Engineer: The target is an HTH cro/C1-type domain-containing protein from Sphingobacterium, possibly just one domain of it. Its site is a mostly helical surface that mixes nonpolar and charged side chains.

The target sequence is: MKEPIGIVIKDSIRQSGMTQEDFANDMGMTLRNLANLFGKEHIPMEQLARASKIMKRDFITEYVEWLHEKTPEIKEYENFLHKENLGYDQNYRIDGDGEKPELISIALNVKGSMESVSANLSELISVVKREAENRGFKLA

The starting minibinder, 67 residues long, is: SMPKYSKTEKKYLYNYIKLRKAKTIKEAKKYNKKLKKIIKKLPKEQQDLKAAATEIAYGRTILRLLQ

Structure prediction before any mutation:
């Protein structure tokens, strides 16, 4: 079971040999604010990133793993976004607010006998077209 | 094939990708701010998960850029 991130940070400081006063100074906070931080389950990402740099330990990944344990739907949604990024990134249309993505083109060469290619070409094209469209690619 | 996503959802996906690929902390802050505004325009049932995913992507991006 993962520990709340404030406790993880507190234990890391203790194990490192750095004093809490030195850590608070490096973070730009008072000792009182640092003591409050140790009791938190949620810490702003900019503070976590700074703490991670100071302690040379990836507290953001540890926090995210705690979030995934508490709320598995977050991990499932991140996985969904990863899959959509792979398919959608190259075909995203920008209306009114955005930046156009840089697109690339790829070409594939296949070899087969005249008979095999002729018999299968139409179905092969249909499969490639379907998979490309499912992933958000355009066929040129 | 017809688009699966609303215009606002497409803006979310695009800016989420840009956040993850940001090359500077200034860019990361820009896309994080855009994503927060876009999320407020989405149906409320979508907001919590997208906010969490955005926060995670922002934190990972900031840490990557500091190292």
């Amino acid at each position: 079971m993962k520990e709340p991130i404030g406790i993880v940070i507190k234990d890391s400081i203790r194990q490192s040999g750095m004093t809490q006063e030195d850590f608070a100074n490096d973070m730009g906070m008072t000792l009182r604010n640092l003591a409050n931080l140790f009791g938190k389950e949620h810490i702003p990402m900019e503070q976590l990133a700074r703490a991670s740099k100071i302690m040379k330990r990836d507290f953001i990944t540890e926090y995210v793993e705690w979030l995934h344990e508490k709320t598995p739907e977050i991990k499932e949604y991140e996985n969904f976004l990863h899959k959509e990024n792979l398919g959608y990134d190259q075909n995203y249309r920008i209306d009114g607010d955005g930046e156009k993505p840089e697109l690339i083109s790829i070409a594939l060469n296949v070899k087969g006998s005249m008979e095999s290619v002729s018999a299968n070409l139409s179905e092969l094209i249909s499969v490639v077209k379907r998979e490309a469209e499912n992933r958000g690619f355009k066929l040129a | 094939s017809m688009p699966k996503y609303s215009k606002t959802e497409k803006k979310y996906l695009y800016n989420y990708i840009k956040l993850r690929k940001a090359k500077t902390i200034k860019e990361a802050k820009k896309y994080n701010k855009k994503l927060k505004k876009i999320i407020k325009k989405l149906p409320k049932e979508q907001q919590d998960l997208k906010a969490a995913a955005t926060e995670i992507a922002y934190g990972r991006t900031i840490l990557r850029l500091l190292q």

Analyst: Every structure here is model-generated, and every effect on binding is predicted from those interfaces rather than measured. At the start, binder helix 3 lies across the target from Met45 to Tyr77, while helix 1 meets the region around target Leu81.

Engineer: Each step mutates the parent sequence, meaning the best design so far. Is L13F predicted to be an improvement on it?

Analyst: Yes, an improvement. In binder helix 1, Leu13 only grazes target Leu81, Glu84 and Asn85, whereas Phe13 rests against Leu81. The larger ring probably covers that nonpolar side chain better. L13F is carried forward.

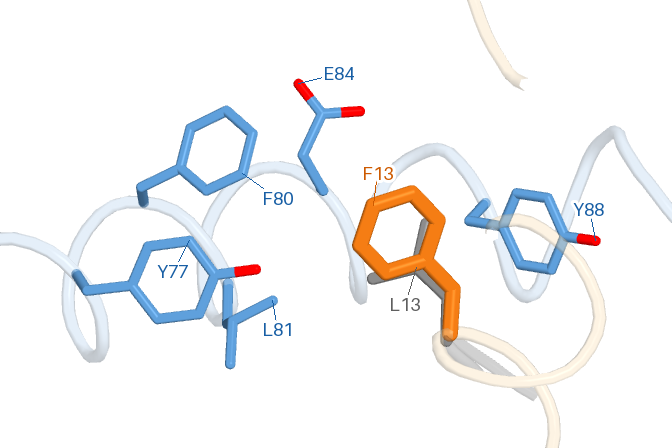
L13F near target Phe80, Leu81 and Glu84, with the old side chain gray, the new one orange and target residues blue. Here and below, any dashes link polar atoms that lie close in one sampled model; the text follows the consensus of the predictions, so the two can differ.

Engineer: What is the net effect of A52L with L63F?

Analyst: A large predicted loss in binding. In binder helix 3, Leu52 adds target Leu67 and Thr71 to alanine's contact with Ile74, and Phe63 trades target Asp58 for Ala49, Ser52 and Ile60. But the binder shifts, and its Arg60 loses a salt bridge to target Glu78. The added bulk may unseat the helix, though neither mutation can be blamed alone.

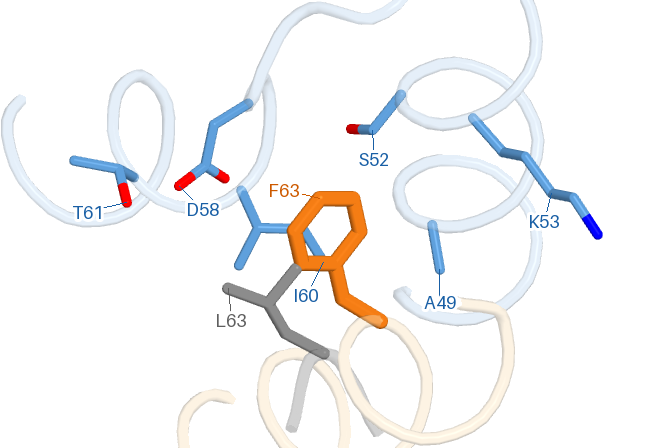
L63F beside target Ala49, Ser52, Asp58 and Ile60.

Engineer: Is binding enhanced by Y14F with R20F?

Analyst: No, it is predicted to be essentially unaltered. Binder Phe14 meets target Asp95 where tyrosine has no stable partner, and Phe20 lies against target His82, which arginine only brushes. These contacts bring no evident benefit, so the pair is dropped.

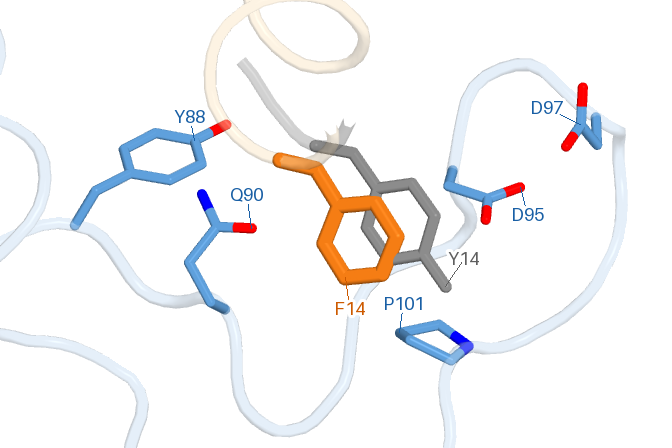
Y14F near target Tyr88, Asp95 and Asp97.

Engineer: Does S1F with Y14M reduce the binder's hold?

Analyst: No, the predicted hold is unaffected. Neither binder position, in the opening loop or helix 1, engages the target steadily before or after, so the new nonpolar groups presumably have nothing to cover. Neither is kept.

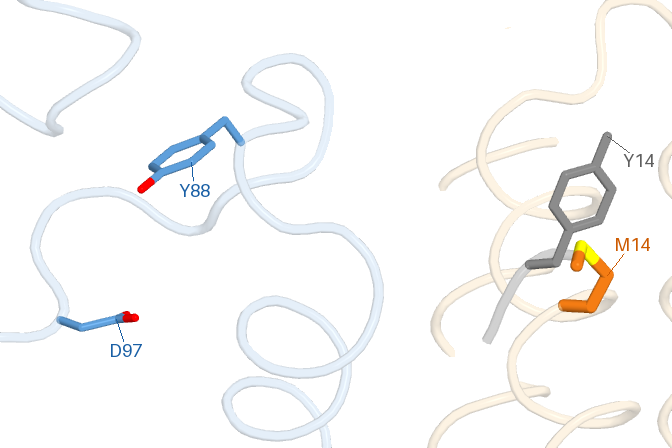
Y14M with target Tyr88 and Asp97.

Engineer: Does K34R retain, exceed or fall short of the parent sequence's binding?

Analyst: It is predicted to retain it. In binder helix 2, Lys34 forms a salt bridge with target Asp97, while arginine finds no lasting partner. That bridge seems to matter little, and the parent sequence stands.

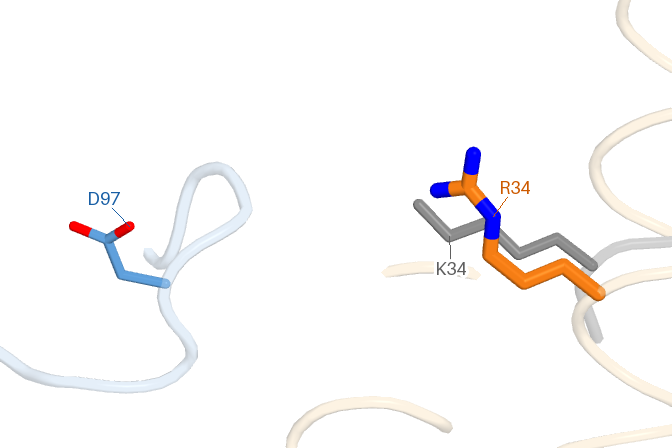
K34R with target Asp97.

Engineer: What is the effect of K11R with I56P?

Analyst: Negative, by prediction. Binder Lys11 lies against target Ile94, whereas Arg11 just skims Asp97. Binder Ile56 nestles against target Val64, Leu67 and Glu78, but proline keeps only Val64, and the binder moves. Proline also lacks the backbone hydrogen-bond donor a helix needs, making it the likelier, though unproven, cause.

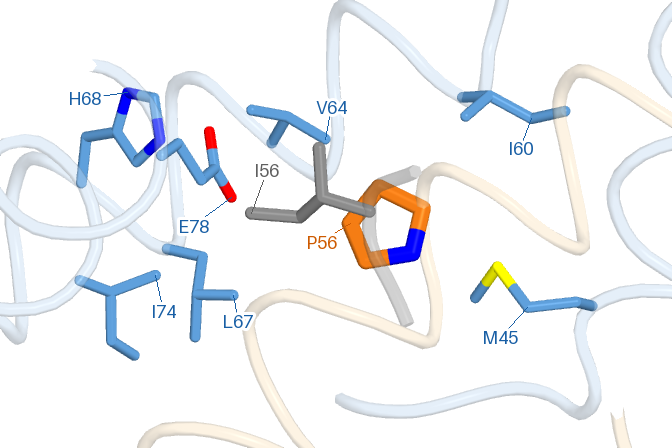
I56P among target Val64, Leu67 and Glu78.

Engineer: Is Y16Q with E55D expected to improve on the parent sequence?

Analyst: No, it is a step backward. Binder Gln16 still meets target Leu81, as tyrosine does, while Asp55 almost loses the contact glutamate makes with target Met45. Either the missing ring or the shorter reach could be responsible.

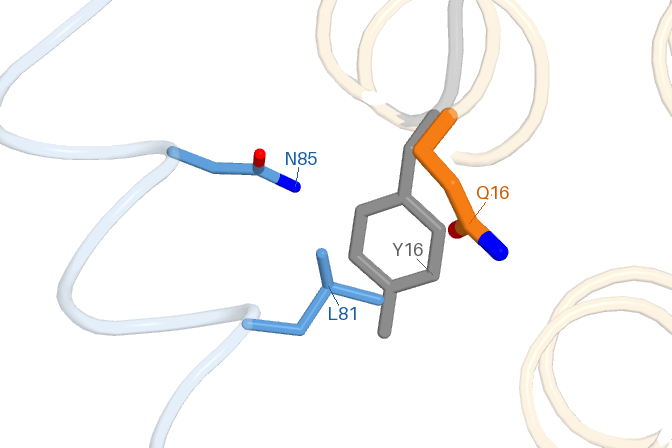
Y16Q beside target Leu81 and Asn85.

Engineer: What net effect comes from F13W with L49F?

Analyst: A large loss in predicted binding. In the parent sequence, binder Phe13 touches target Leu81, and Leu49 fits against target Glu73, Ile74 and Tyr77. The variant cannot be placed reliably on the target, so there are no new contacts to explain the loss.

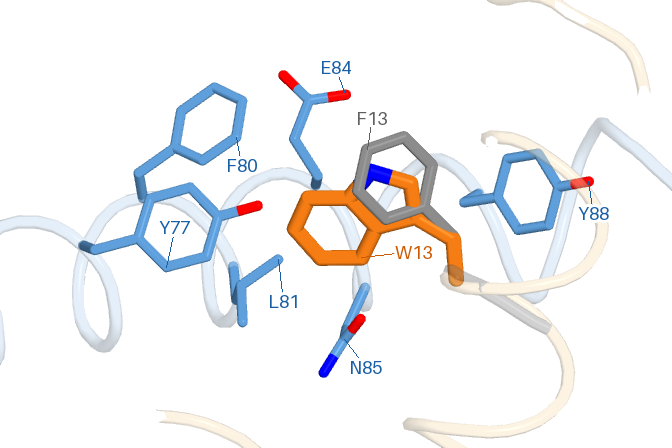
F13W, with the variant laid onto the earlier design's pose, near target Phe80, Leu81 and Glu84.

Engineer: Does G59R enhance binding?

Analyst: No, modelled binding is greatly diminished. Gly59, in binder helix 3, lightly touches target Met45 and Ile60. Arginine reaches target Met45 and Tyr63 and hydrogen-bonds to the Ile43 backbone, but binder Glu55 loses Met45 and binder Tyr58 loses target Glu46. A long side chain here apparently crowds out its neighbours.

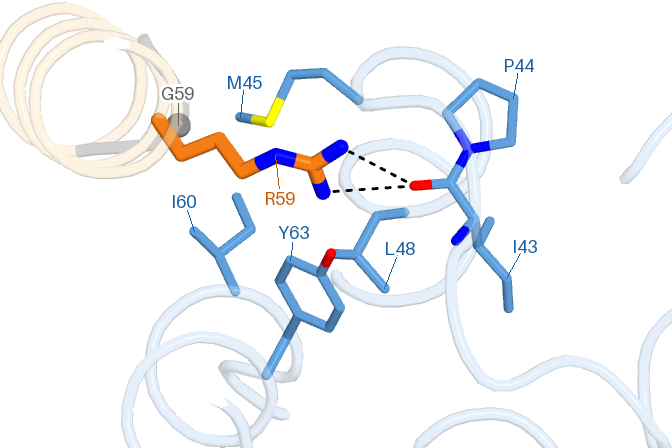
G59R among target Ile43, Met45, Ile60 and Tyr63.

Engineer: Does Y5F with Y58Q loosen the hold?

Analyst: Yes, the predicted hold is reduced. In the binder's opening loop, Phe5 replaces a hydrogen bond to target Glu84 with packing against Phe80 and Glu84. In helix 3, Tyr58 covers target Met45 and Glu46 and hydrogen-bonds to the latter, while Gln58 holds neither. This step alone cannot separate the two effects.

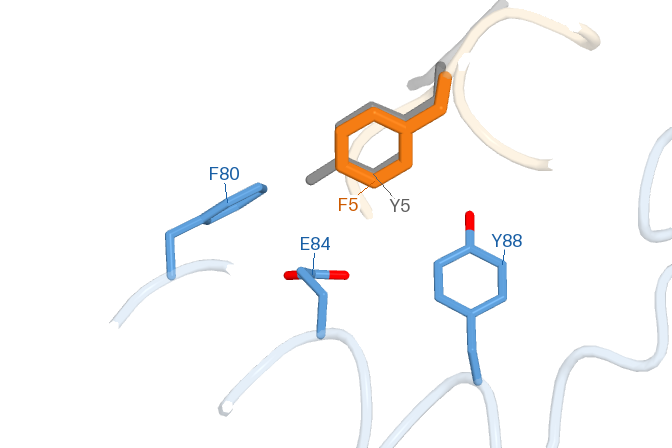
Y5F near target Phe80, Glu84 and Tyr88.

Engineer: Does Y58Q alone match, exceed or fall short of the parent sequence?

Analyst: Its computed binding falls short. Here binder Gln58 keeps the hydrogen bond to target Glu46, but the ring's packing is gone, and binder Glu55 loses target Met45. That suggests the ring matters more than the hydrogen bond.

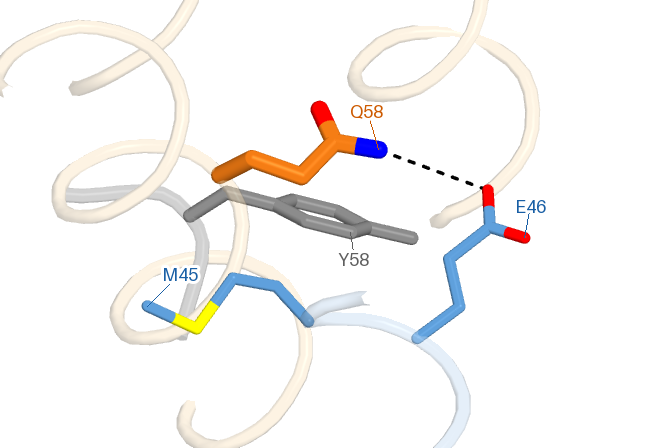
Y58Q beside target Met45 and Glu46.

Engineer: Briefly, what does L49Q do to binding?

Analyst: The predicted effect is strongly negative. Binder Leu49, in helix 3, contacts target Glu73, Ile74 and Tyr77, and glutamine keeps only Tyr77. A polar amide is probably a poor substitute for leucine against the nonpolar Ile74.

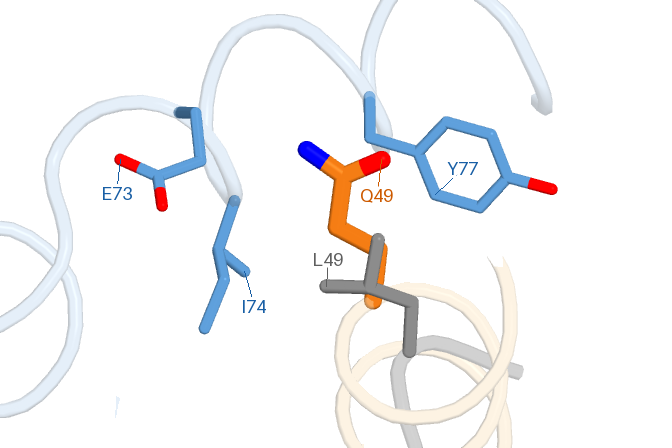
L49Q beside target Glu73, Ile74 and Tyr77.

Engineer: Is Y58F with L63W predicted to be an improvement?

Analyst: Yes, a large one. Binder Phe58 gives up the hydrogen bond but stays against target Met45 and Glu46. Where Leu63 rests only on target Asp58, Trp63 spreads across Ser52, Lys53, Asp58 and Ile60. Binder Tyr16 and Glu55 gain hydrogen bonds to target His82 and the Met45 backbone, respectively, although binder Arg60 loses its salt bridge. The broad indole plausibly helps, but the credit belongs to the pair. Both join L13F in the parent sequence.

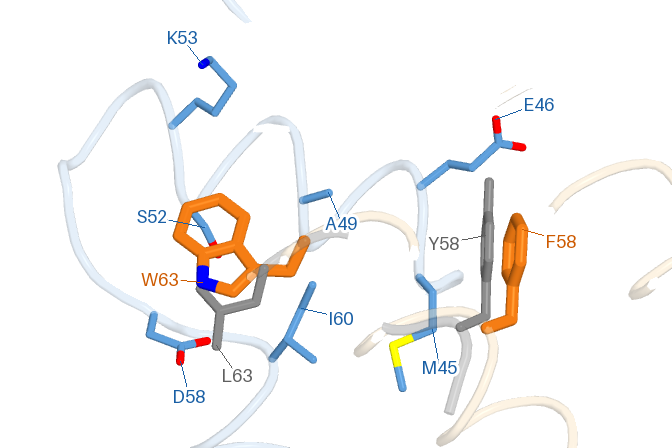
L63W and Y58F with target Met45, Glu46, Ser52, Lys53, Asp58 and Ile60.

Engineer: What is the net effect of adding A53K and W63R?

Analyst: A large net loss in predicted binding. Binder Lys53 keeps alanine's contact with target Tyr77 and adds a salt bridge to Glu78. Binder Arg63 pairs with target Asp58 and hydrogen-bonds to Thr61, but abandons Ser52, Lys53 and Ile60. The binder shifts, and its Tyr12 and Tyr16 leave target Leu81. The new charge pairs seem unable to repay the lost packing.

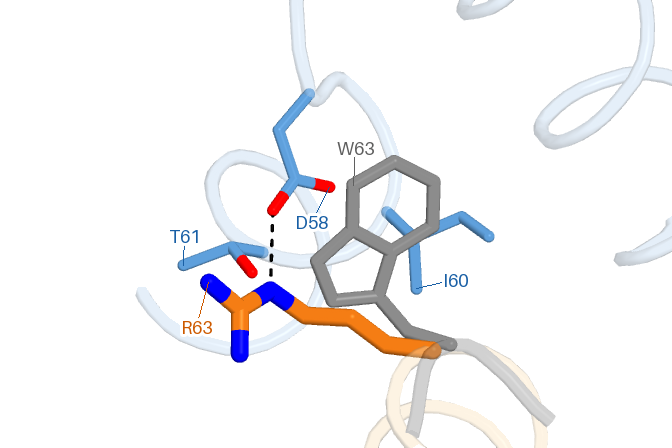
W63R, with the old binder laid onto the new pose, near target Asp58, Ile60 and Thr61.

Engineer: Is binding enhanced by K7R with A53P?

Analyst: No, it is predicted to diminish. Binder position 7 has no steady partner either way. Pro53 adds target Ile74 and Glu78 to Tyr77, but the binder repositions and its Leu49 loses target Glu73 and Ile74. Proline may be distorting helix 3.

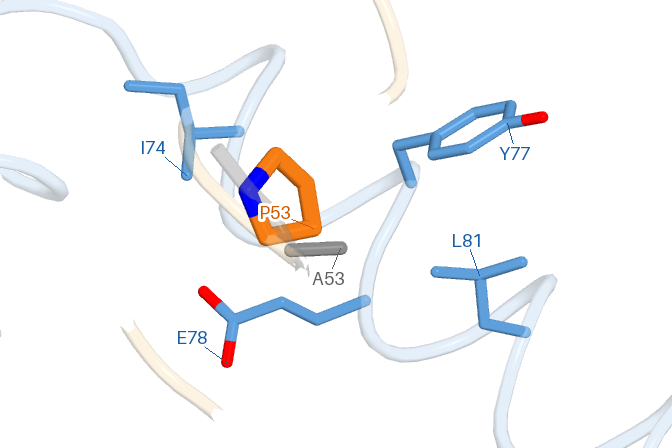
A53P among target Ile74, Tyr77 and Glu78.

Engineer: Does L66R weaken the hold on the target?

Analyst: Yes, the modelled hold is sharply reduced. Near the end of binder helix 3, Leu66 grazes target Ala49, and arginine only brushes Glu46, Ala49 and Arg50. The pose changes, costing binder Trp63 its contact with target Lys53 and loosening helix 1 from target His82. Repulsion from target Arg50 is possible, but such light contacts don't explain so large a loss.

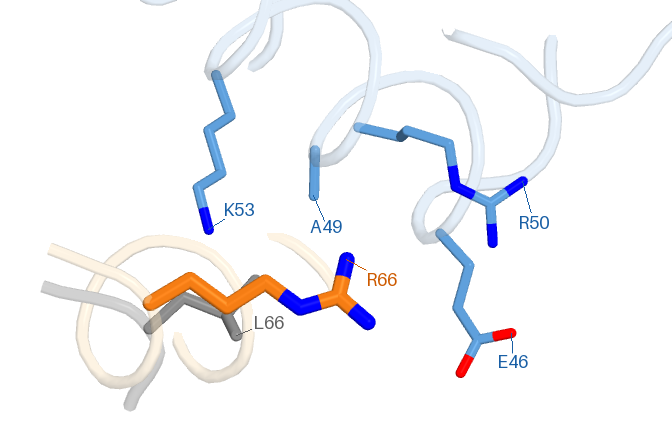
L66R near target Glu46, Ala49, Arg50 and Lys53.

Engineer: Does Y12H with R20E retain, exceed or fall short of the parent sequence's binding?

Analyst: It is expected to fall short. Binder His12 stays on target Leu81, as tyrosine does. Binder Glu20 replaces arginine's packing against target His82 with a hydrogen bond, while binder Tyr16 loses its own bond to that histidine. The cost could lie in this exchange or in the smaller, more polar ring at position 12.

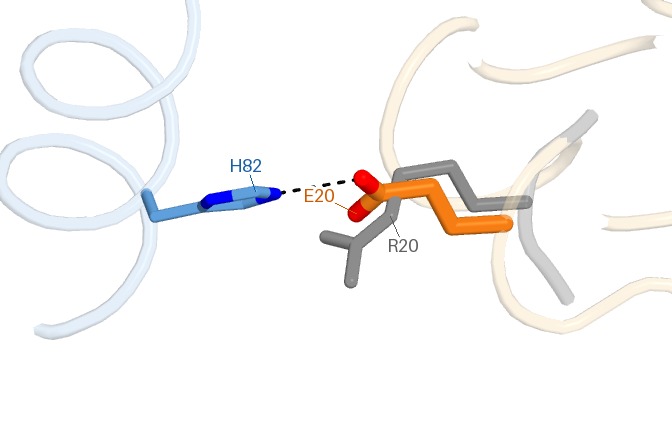
R20E beside target His82.

Engineer: What is the effect of Y16I with F58L?

Analyst: Negative, and strongly so in the prediction. Binder Ile16 loses tyrosine's contacts with target Leu81 and His82 and scarcely reaches Asn85. Binder Leu58 keeps target Met45 but not Glu46, and binder Ile62 comes away from both and from Ala49. Either ring, or both, may supply reach that branched side chains lack.

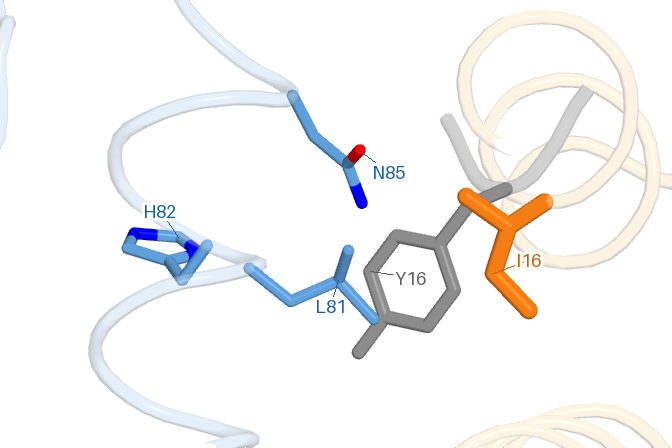
Y16I near target Leu81, His82 and Asn85.

Engineer: Is W63K predicted to improve on the parent sequence?

Analyst: No, it is a setback. Binder Lys63 keeps target Asp58 and Ile60 and forms a salt bridge with the aspartate, but loses Ser52 and Lys53 as the binder shifts. This single mutation suggests that tryptophan's broad coverage is worth more than a charge pair.

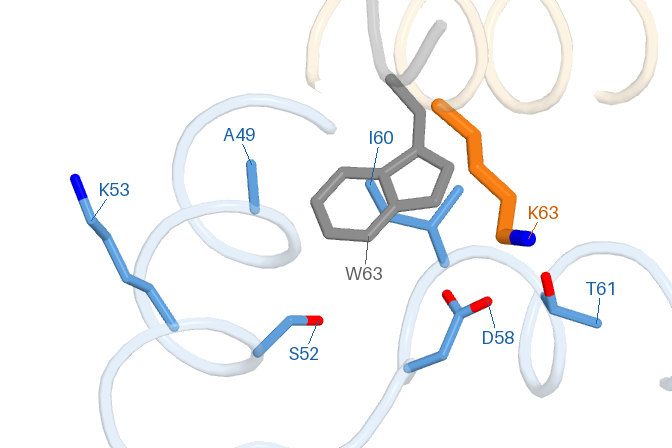
W63K with target Ser52, Lys53, Asp58 and Ile60.

Engineer: Which design comes out best overall?

Analyst: The one carrying L13F, Y58F and L63W. It is predicted to bind far better than the start, with a confidently modelled interface.

Its sequence is: SMPKYSKTEKKYFYNYIKLRKAKTIKEAKKYNKKLKKIIKKLPKEQQDLKAAATEIAFGRTIWRLLQ

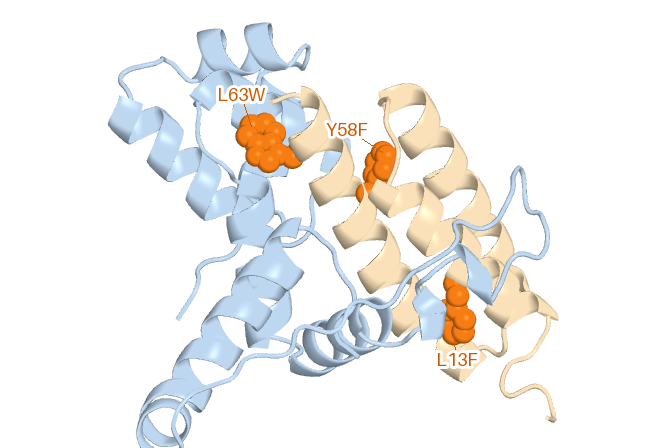
The whole final complex, with the target pale blue, the binder pale orange and the side chains from L13F, Y58F and L63W as orange spheres.

Engineer: What does this target want from a binder?

Analyst: The predictions favor close, largely nonpolar packing from two helices. On binder helix 3, that means leucine at 49 against target Ile74 and Tyr77, isoleucine at 56 against Val64 and Leu67, an aromatic ring at 58 over Met45 and Glu46, and tryptophan at 63 spanning Ser52, Lys53, Asp58 and Ile60. They favor leaving binder Gly59 small and Leu66 in place. Paired mutations also suggest, less certainly, keeping binder Ala52, Ala53 and Glu55.

On helix 1, they favor Phe13 against target Leu81, with binder Tyr12, Tyr16 and Arg20 retained around target Leu81 and His82. They disfavor proline in helix 3, glutamine at binder positions 49 and 58, and new salt bridges or hydrogen bonds that come at the expense of existing packing.